User: A phenylalanine sits on a helix at the binding site of my target, an adenylate/guanylate cyclase catalytic domain protein from Rhodopirellula baltica.

The target sequence: MVGGVTREVTVMFADIRGFTQFSERLQPEEVLEELNGLLEVMVRCTFEEEGTVDKFIGDAILVLFNAPLDQTDHAERASRVAWRIQEALRSHKSGLSIGIGIHTGQAVVGNVGTPQRMEYTAIGNTVNVASRLCDRALAGEIVVSGEVSQQLSNSFVLEANEPMQVKGIAESLATSRLVGFENAANE

The starting 90-residue minibinder: MKYEKEISELADKAIKELEKAGDKELVEQVKSFKEALPAVKGPLGVVFLLLNKLYVIGNLAQQKGSKEGEEFFKEVYKLLWKQQKEYFSR

Here is the predicted structure of the unmutated complex.
């Protein structure tokens, strides 16, 4: 990694649920329209909080907070983005659903690749943990780690999960579902 | 893209300054960024084709202490943000 710096970041993964079954019911152009609509919602919500869309990994989008921009409230920004995405999708009467995972931790951020082909990204176990939380999130759910929840204000309503085992972490990880924000009703 | 001409002019200026400074690696990265501009369509194109390239340039410029590269990053980032905000407010 060229110019790598270790810093605390918040990582959000958002991944489509039931895409294969959804796509079987539609014409290809309808599938593309629904997918592009979903991507625009995610990009809009992320951009409003100055999050950094890193890449797609399969059907998942990886978003970074507190890299490369300095954001002291990075866990709250990520959680607001996740909430607004799910809120927008609940208002949509058709289509795709997603699960979202959020984790905060140390990562090395910087340029990766050869001199001819560099990418700015984050590397470390923090990224893997966020991906695993996303895997555990059901359609419409937001799963956050304890590292995220302890940085959230009382504007966020959380429900604790059973602790989970994550590959690469010796102790089980405390997680919660984000079920409310600013006392607004879900739906 | 709304600010394509302005961003292309910033890239041309940065390339000239970086060539004078002898920063060949940064010249190549700014040229790569400039070459991607015409392919950009809508807000997804900005995110997936341009922003990561711009972050590479900014990080490399900071590592090298290149004032010219840092200025390119700041000015282009400002215009990309302005375009995205305008798009999403419609």
């Amino acid at each position: 990694m060229v110019g790598g710096v270790t810093r605390e970041v918040t990582v959000m993964f958002a991944d489509i649920r039931g895409f294969t079954q959804f796509s079987e019911r539609l014409q290809p152009e309808e599938v593309l329209e629904e997918l592009n609509g979903l991507l625009e919602v995610m990009v809009r919500c992320t951009f409003e909080e100055e999050g950094t869309v890193d890449k797609f990994i399969g059907d998942a989008i990886l978003v970074l907070f507190n890299a490369p921009l300095d954001q002291t409230d990075h866990a709250e920004r990520a959680s607001r983005v996740a909430w607004r995405i799910q809120e927008a999708l609940r208002s949509h009467k058709s289509g795709l659903s997603i699960g979202i995972g959020i984790h905060t931790g140390q990562a090395v951020v910087g340029n990766v690749g050869t001199p001819q082909r560099m990418e700015y990204t984050a590397i470390g176990n923090t990224v893997n943990v966020a991906s695993r939380l996303c895997d555990r999130a059901l359609a419409g759910e937001i799963v956050v780690s304890g590292e995220v929840s302890q940085q959230l204000s009382n504007s966020f309503v959380l429900e604790a999960n059973e602790p989970m085992q994550v590959k690469g972490i010796a102790e089980s990880l405390a997680t919660s579902r984000l079920v409310g924000f600013e006392n607004a009703a879900n739906e | 893209m709304k600010y394509e001409k302005e961003i292309s002019e910033l890239a041309d200026k940065a390339i000239k300054e970086l060539e004078k400074a002898g920063d060949k690696e940064l010249v190549e990265q700014v040229k790569s960024f400039k070459e991607a501009l015409p392919a950009v369509k809508g807000p997804l194109g900005v995110v997936f084709l341009l922003l990561n390239k711009l972050y590479v340039i900014g990080n490399l410029a900071q590592q090298k202490g290149s004032k010219e590269g840092e200025e390119f990053f700041k000015e282009v980032y400002k215009l990309l943000w302005k375009q995205q905000k305008e798009y999403f407010s419609r």

What surrounds that residue?

Advisor: The target's F47 shares its helix with L39, E40, V43 and R44. The site extends over strands bearing D54, F56, N111 and Y120, and loops bearing E50 and P68. The binder faces it mainly with helices 3 and 4. All structures and binding effects here come from prediction, so they are presumably fair estimates, but none is measured.

User: The first trial makes Y55F and F88L in the binder. Y55 lies against the target's T52, P68 and Y120, and F88 against its V43 and R44. What happens?

Advisor: The pair gives a poorer predicted binder, so the starting design remains the parent, the best design so far. The mutant cannot be placed reliably on the target. Losing a hydroxyl or an aromatic ring could matter, but their effects cannot be separated.

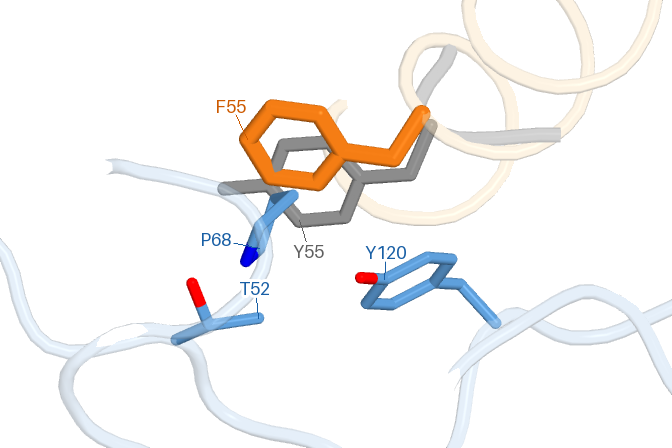
Y55F near the target's T52, P68 and Y120, with the old side chain gray, the new one orange and target residues blue. Only one of the repeated predictions is pictured each time, with dashes for its possible hydrogen bonds; the discussion ignores those that don't recur across predictions.

User: What about P43W, where the helix 3 proline only grazes the target's E40?

Advisor: It is expected to be a weaker binder and is dropped. Its position on the target is uncertain, so contacts offer no explanation.

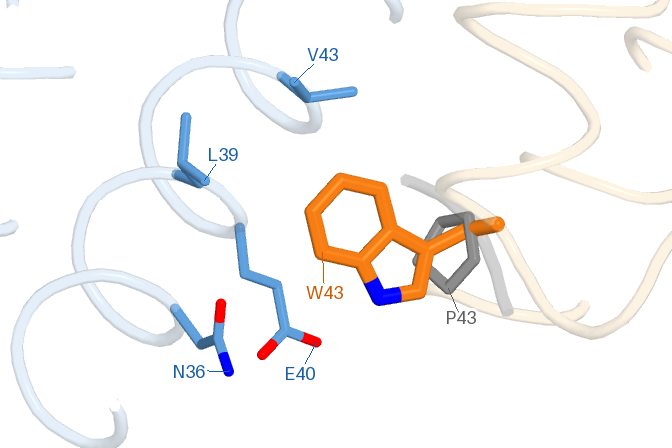
P43W beside the target's N36, L39, E40 and V43.

User: Q63, further along helix 3, brushes the target's V2 and G3. How does Q63F fare?

Advisor: This is a far better predicted binder and becomes the parent. The ring settles against both residues. It may cover that loop better than glutamine does, though so small a contact hardly explains so large a gain.

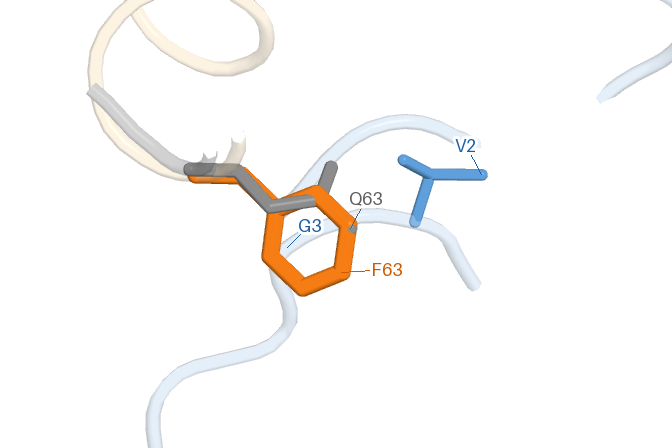
Q63F with the target's V2 and G3.

User: The binder's V47 nestles against the target's V43 and V53. And V47M?

Advisor: The methionine version is expected to be a weaker binder, so valine stays. Methionine touches the target's V43, T46 and F47 but leaves V53, and contacts loosen elsewhere along helix 3. A longer side chain probably fits poorly between the target's helix and strand.

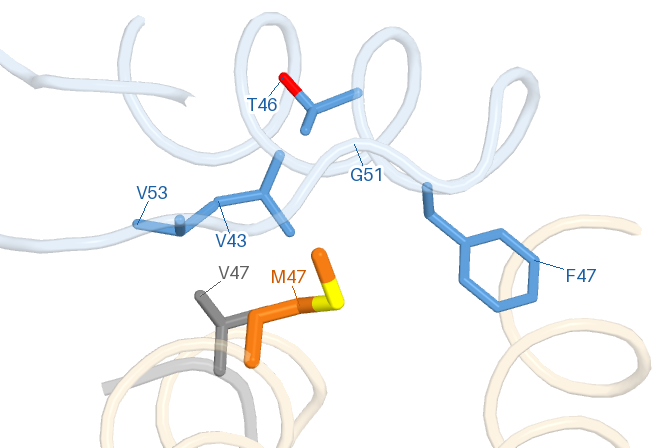
V47M among the target's V43, T46, F47, G51 and V53.

User: Next come P43W, L51N and N59S together. P43 skims the target's E40 and V43, L51 has no lasting partner, and N59 hydrogen-bonds to the target's V2 backbone while touching N111 and Y120.

Advisor: The result is a better predicted binder, and all three are carried forward. W43 lies across the target's L39, E40 and V43 and hydrogen-bonds to E40. N51 bonds to the target's D54 backbone, and S59 retains the Y120 contact. The binder's L44 shifts from the target's helix to its F56. Since P43W alone hurt the starting design, its effect probably depends on its surroundings, but this trial cannot apportion credit.

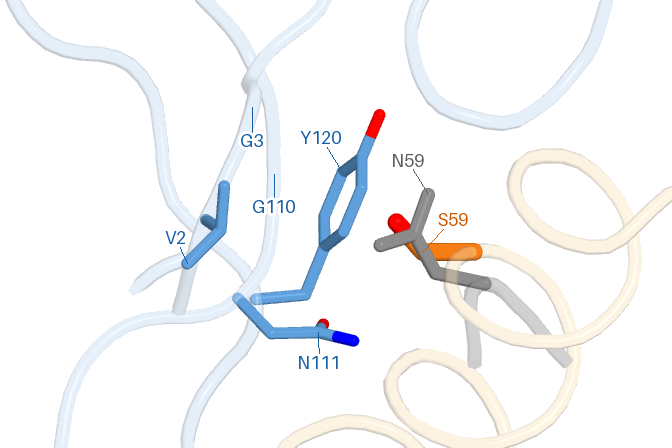
N59S with the target's V2, G3, G110, N111 and Y120.

User: On helix 4, W81 rests against the target's F47 and E50 and hydrogen-bonds to the F47 backbone. What does W81R do?

Advisor: It is expected to be a stronger binder and takes over as parent. Arginine preserves those contacts and adds a salt bridge to E50, which also gains a hydrogen bond from the binder's Y77. Arginine likely suits this spot because its long stem can lie along the ring while its charged tip meets the acid.

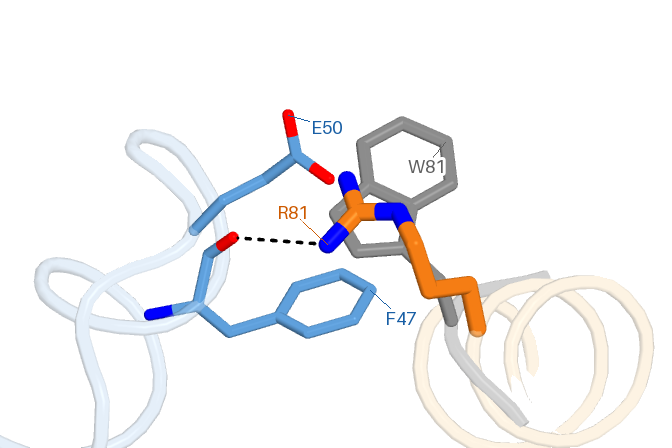
W81R beside the target's F47 and E50.

User: F88 now touches the target's E40, V43, R44 and F47. Is F88Y any different?

Advisor: Yes, it is a much poorer predicted binder, and F88 stays. Tyrosine loses V43, while the binder's R81 and K85 lose their side-chain contact with F47. The extra hydroxyl may be hard to accommodate, displacing the ring and disturbing helix 4.

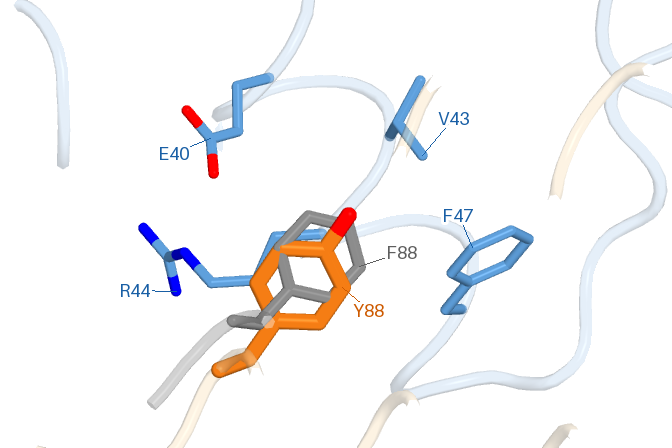
F88Y against the target's E40, V43, R44 and F47.

User: Consider Q29Y, R81K and K85R. Q29, on helix 2, hydrogen-bonds to the target's P115 backbone, R81 holds F47 and E50, and K85 leans on F47.

Advisor: Together they are expected to make a weaker binder, and none is kept. Y29 only brushes the target's P115 and M118. K81 retains the salt bridge but lets go of F47, and R85 finds no regular partner. Uncovering F47 may be the cost, though the lost P115 bond could also contribute.

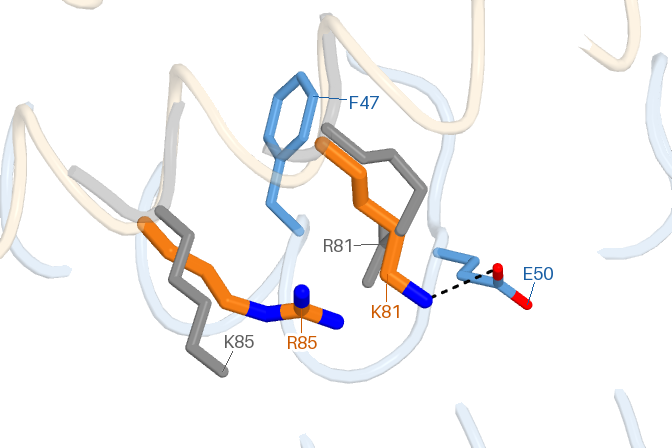
R81K and K85R near the target's F47 and E50.

User: What if R81K comes with V56I instead? The binder's V56 touches the target's N111, M118 and E119, and its backbone hydrogen-bonds to N111.

Advisor: That combination is a poorer predicted binder, leaving the parent unchanged. Isoleucine keeps valine's contacts, while lysine again holds E50 without F47. This suggests that charge alone is insufficient at 81, although V56I may share responsibility.

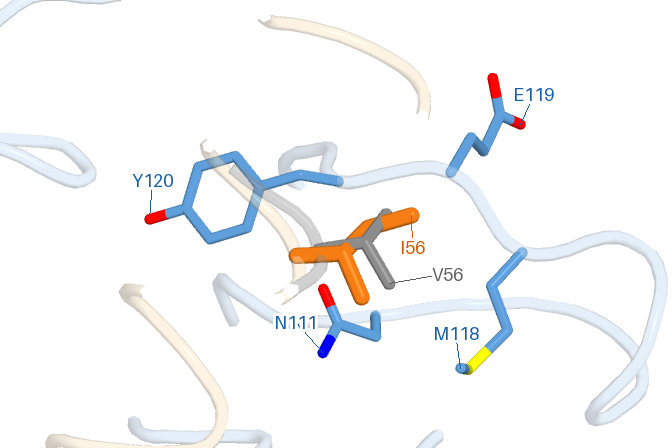
V56I with the target's N111, M118, E119 and Y120.

User: In the parent, N51 hydrogen-bonds to the backbone of the target's V53 and D54, and its own backbone bonds to that of Y120. What does the reversion N51L do?

Advisor: Expect a much weaker binder; asparagine stays. Leucine loses these bonds and touches the target's F47 instead, and the binder's W43 slips off L39 and E40. This isolates one mutation from the earlier trio. Its amide probably anchors helix 3 to exposed strand backbone, which a hydrocarbon side chain cannot do.

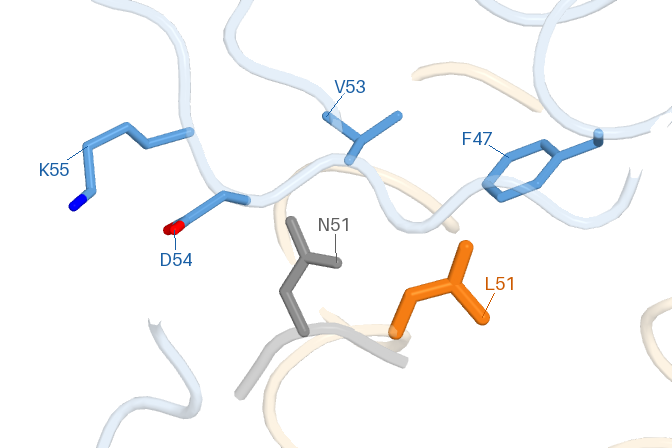
N51L near the target's F47, V53, D54 and K55.

User: And the reversion F63Q, now that the ring touches only the target's G3?

Advisor: It is an about equally good predicted binder, and the parent keeps F63. Glutamine reaches G3 too. The ring's earlier advantage apparently depends on context, perhaps fading once other residues hold helix 3 in place.

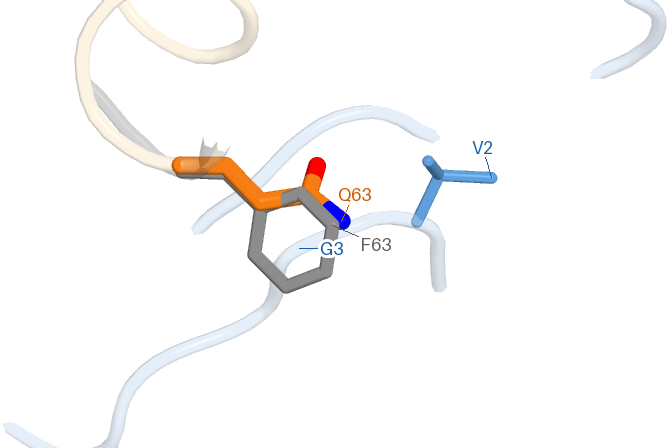
F63Q beside the target's V2 and G3.

User: How about V56A with R81I? V56 still sits against the target's N111, M118 and E119, and R81 spans F47 and E50.

Advisor: This design is a far poorer predicted binder and is set aside. Alanine keeps only the backbone bond to N111. Isoleucine touches F47 but loses its backbone bond and E50. Both the emptied space and the missing charge plausibly cost something.

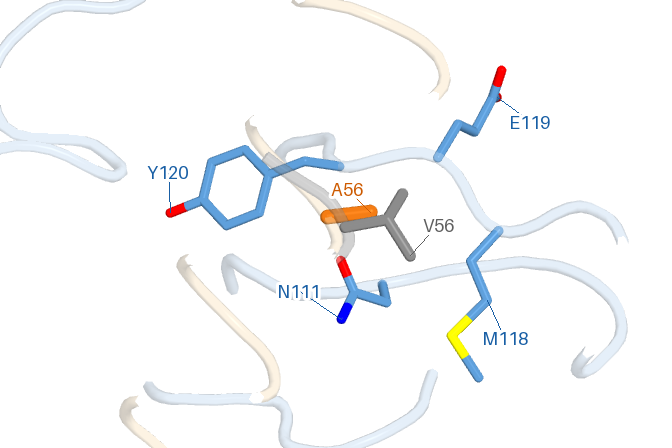
V56A with the target's N111, M118, E119 and Y120.

User: Another trial pairs N51F with K85Y, replacing the asparagine bonded to the target's backbone and the lysine against its F47.

Advisor: A much weaker binder is expected, so neither is adopted. F51 touches the target's F47 without any of asparagine's hydrogen bonds, and Y85 makes no consistent contact. The resemblance to N51L points toward position 51, without clearing K85Y.

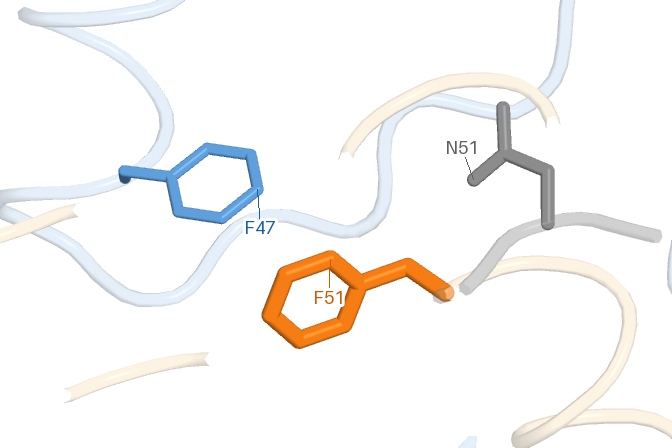
N51F near the target's F47, with the old binder laid onto the new pose.

User: The binder's V47 now meets the target's V53 and F56, and S59 meets Y120. What comes of V47G with S59E?

Advisor: They yield a far poorer predicted binder, and the parent stands. No dependable arrangement of the complex emerges. Glycine removes a hydrophobic side chain and tends to loosen helices, while glutamate adds bulk and charge, but either explanation is conjecture.

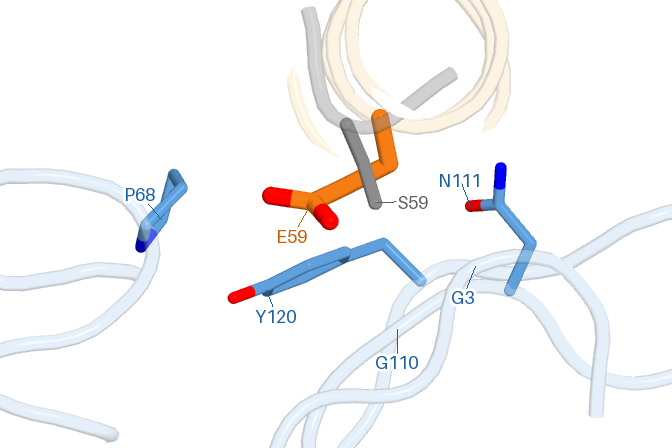
S59E among the target's G3, P68, G110, N111 and Y120.

User: F73, on helix 4, touches the target's L69. Does F73M change things?

Advisor: It is expected to be about as strong a binder, and F73 is retained. Methionine makes only glancing contact with the target's P68 and L69, suggesting that close packing here contributes little.

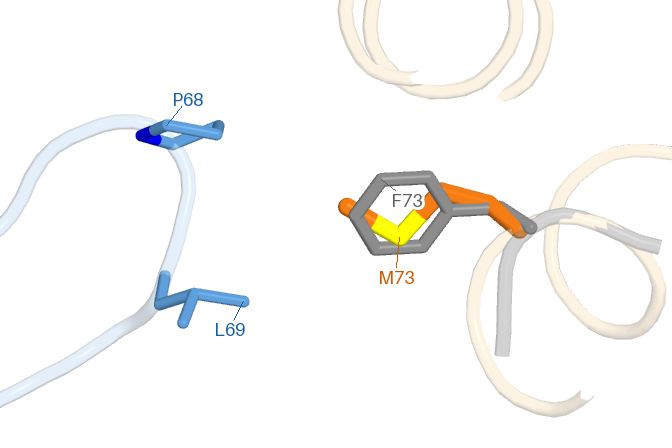
F73M near the target's P68 and L69.

User: Take Y55W, R81N and F88Y. Y55 touches the target's T52, P68 and Y120, R81 its F47 and E50, and F88 its helix from E40 to F47.

Advisor: The three make a much poorer predicted binder and are discarded. W55 keeps tyrosine's partners, N81 scarcely reaches its own, and Y88 loses V43 and F47. F88Y alone already carries a large penalty, so this says little about tryptophan at 55.

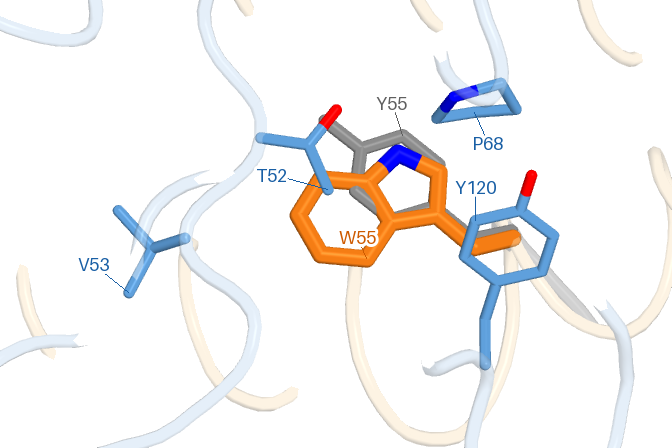
Y55W with the target's T52, V53, P68 and Y120.

User: What about K24E on helix 2 with G58I on helix 3? Neither original residue regularly touches the target.

Advisor: This one is expected to be a stronger binder and becomes the parent. I58 reaches the target's P68, while E24 stays out of contact. Isoleucine may add hydrophobic contact and steady the helix, but an indirect effect of the charge reversal remains possible.

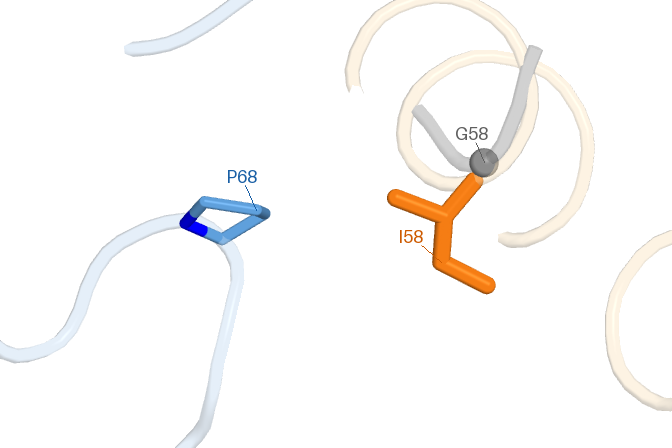
G58I beside the target's P68.

User: Which design is best overall?

Advisor: That last parent, a far better predicted binder than the start, with a confidently modelled interface. It carries K24E, P43W, L51N, G58I, N59S, Q63F and W81R.

Its sequence: MKYEKEISELADKAIKELEKAGDEELVEQVKSFKEALPAVKGWLGVVFLLNNKLYVIISLAQFKGSKEGEEFFKEVYKLLRKQQKEYFSR

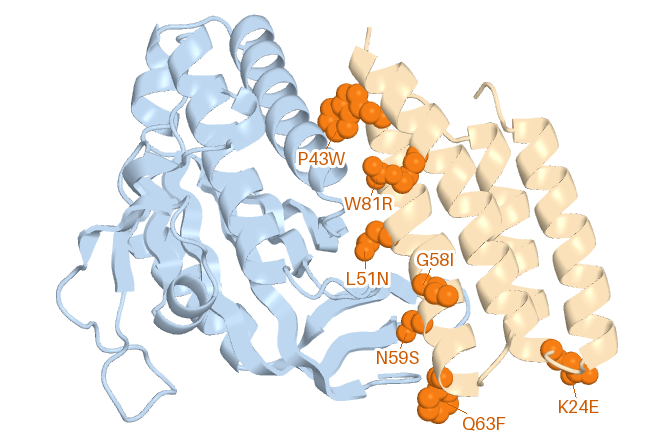
The final complex, with the target pale blue, the binder pale orange and side chains that differ from the start as orange spheres.

User: So what does this target want from a binder?

Advisor: The predictions favor asparagine at binder position 51, bonding to the target's strand backbone; arginine at 81, covering the target's F47 while pairing with E50; and phenylalanine at 88, against the target's helix. They also favor compact valine at 47, facing the target's V53 and F56. Each of these has support from a single mutation.

The binder's W43, Y55, V56, I58 and S59 extend the interface, but their support comes from combined mutations, and W43 seems to need the right setting. Positions 63 and 73 look tolerant in the later parent.

The predictions argue against hydrophobic replacements at 51, tyrosine at 88 and methionine at 47. Less certainly, they discourage shrinking the valines at 47 and 56, or giving 81 a side chain that reaches only one of the target's F47 and E50.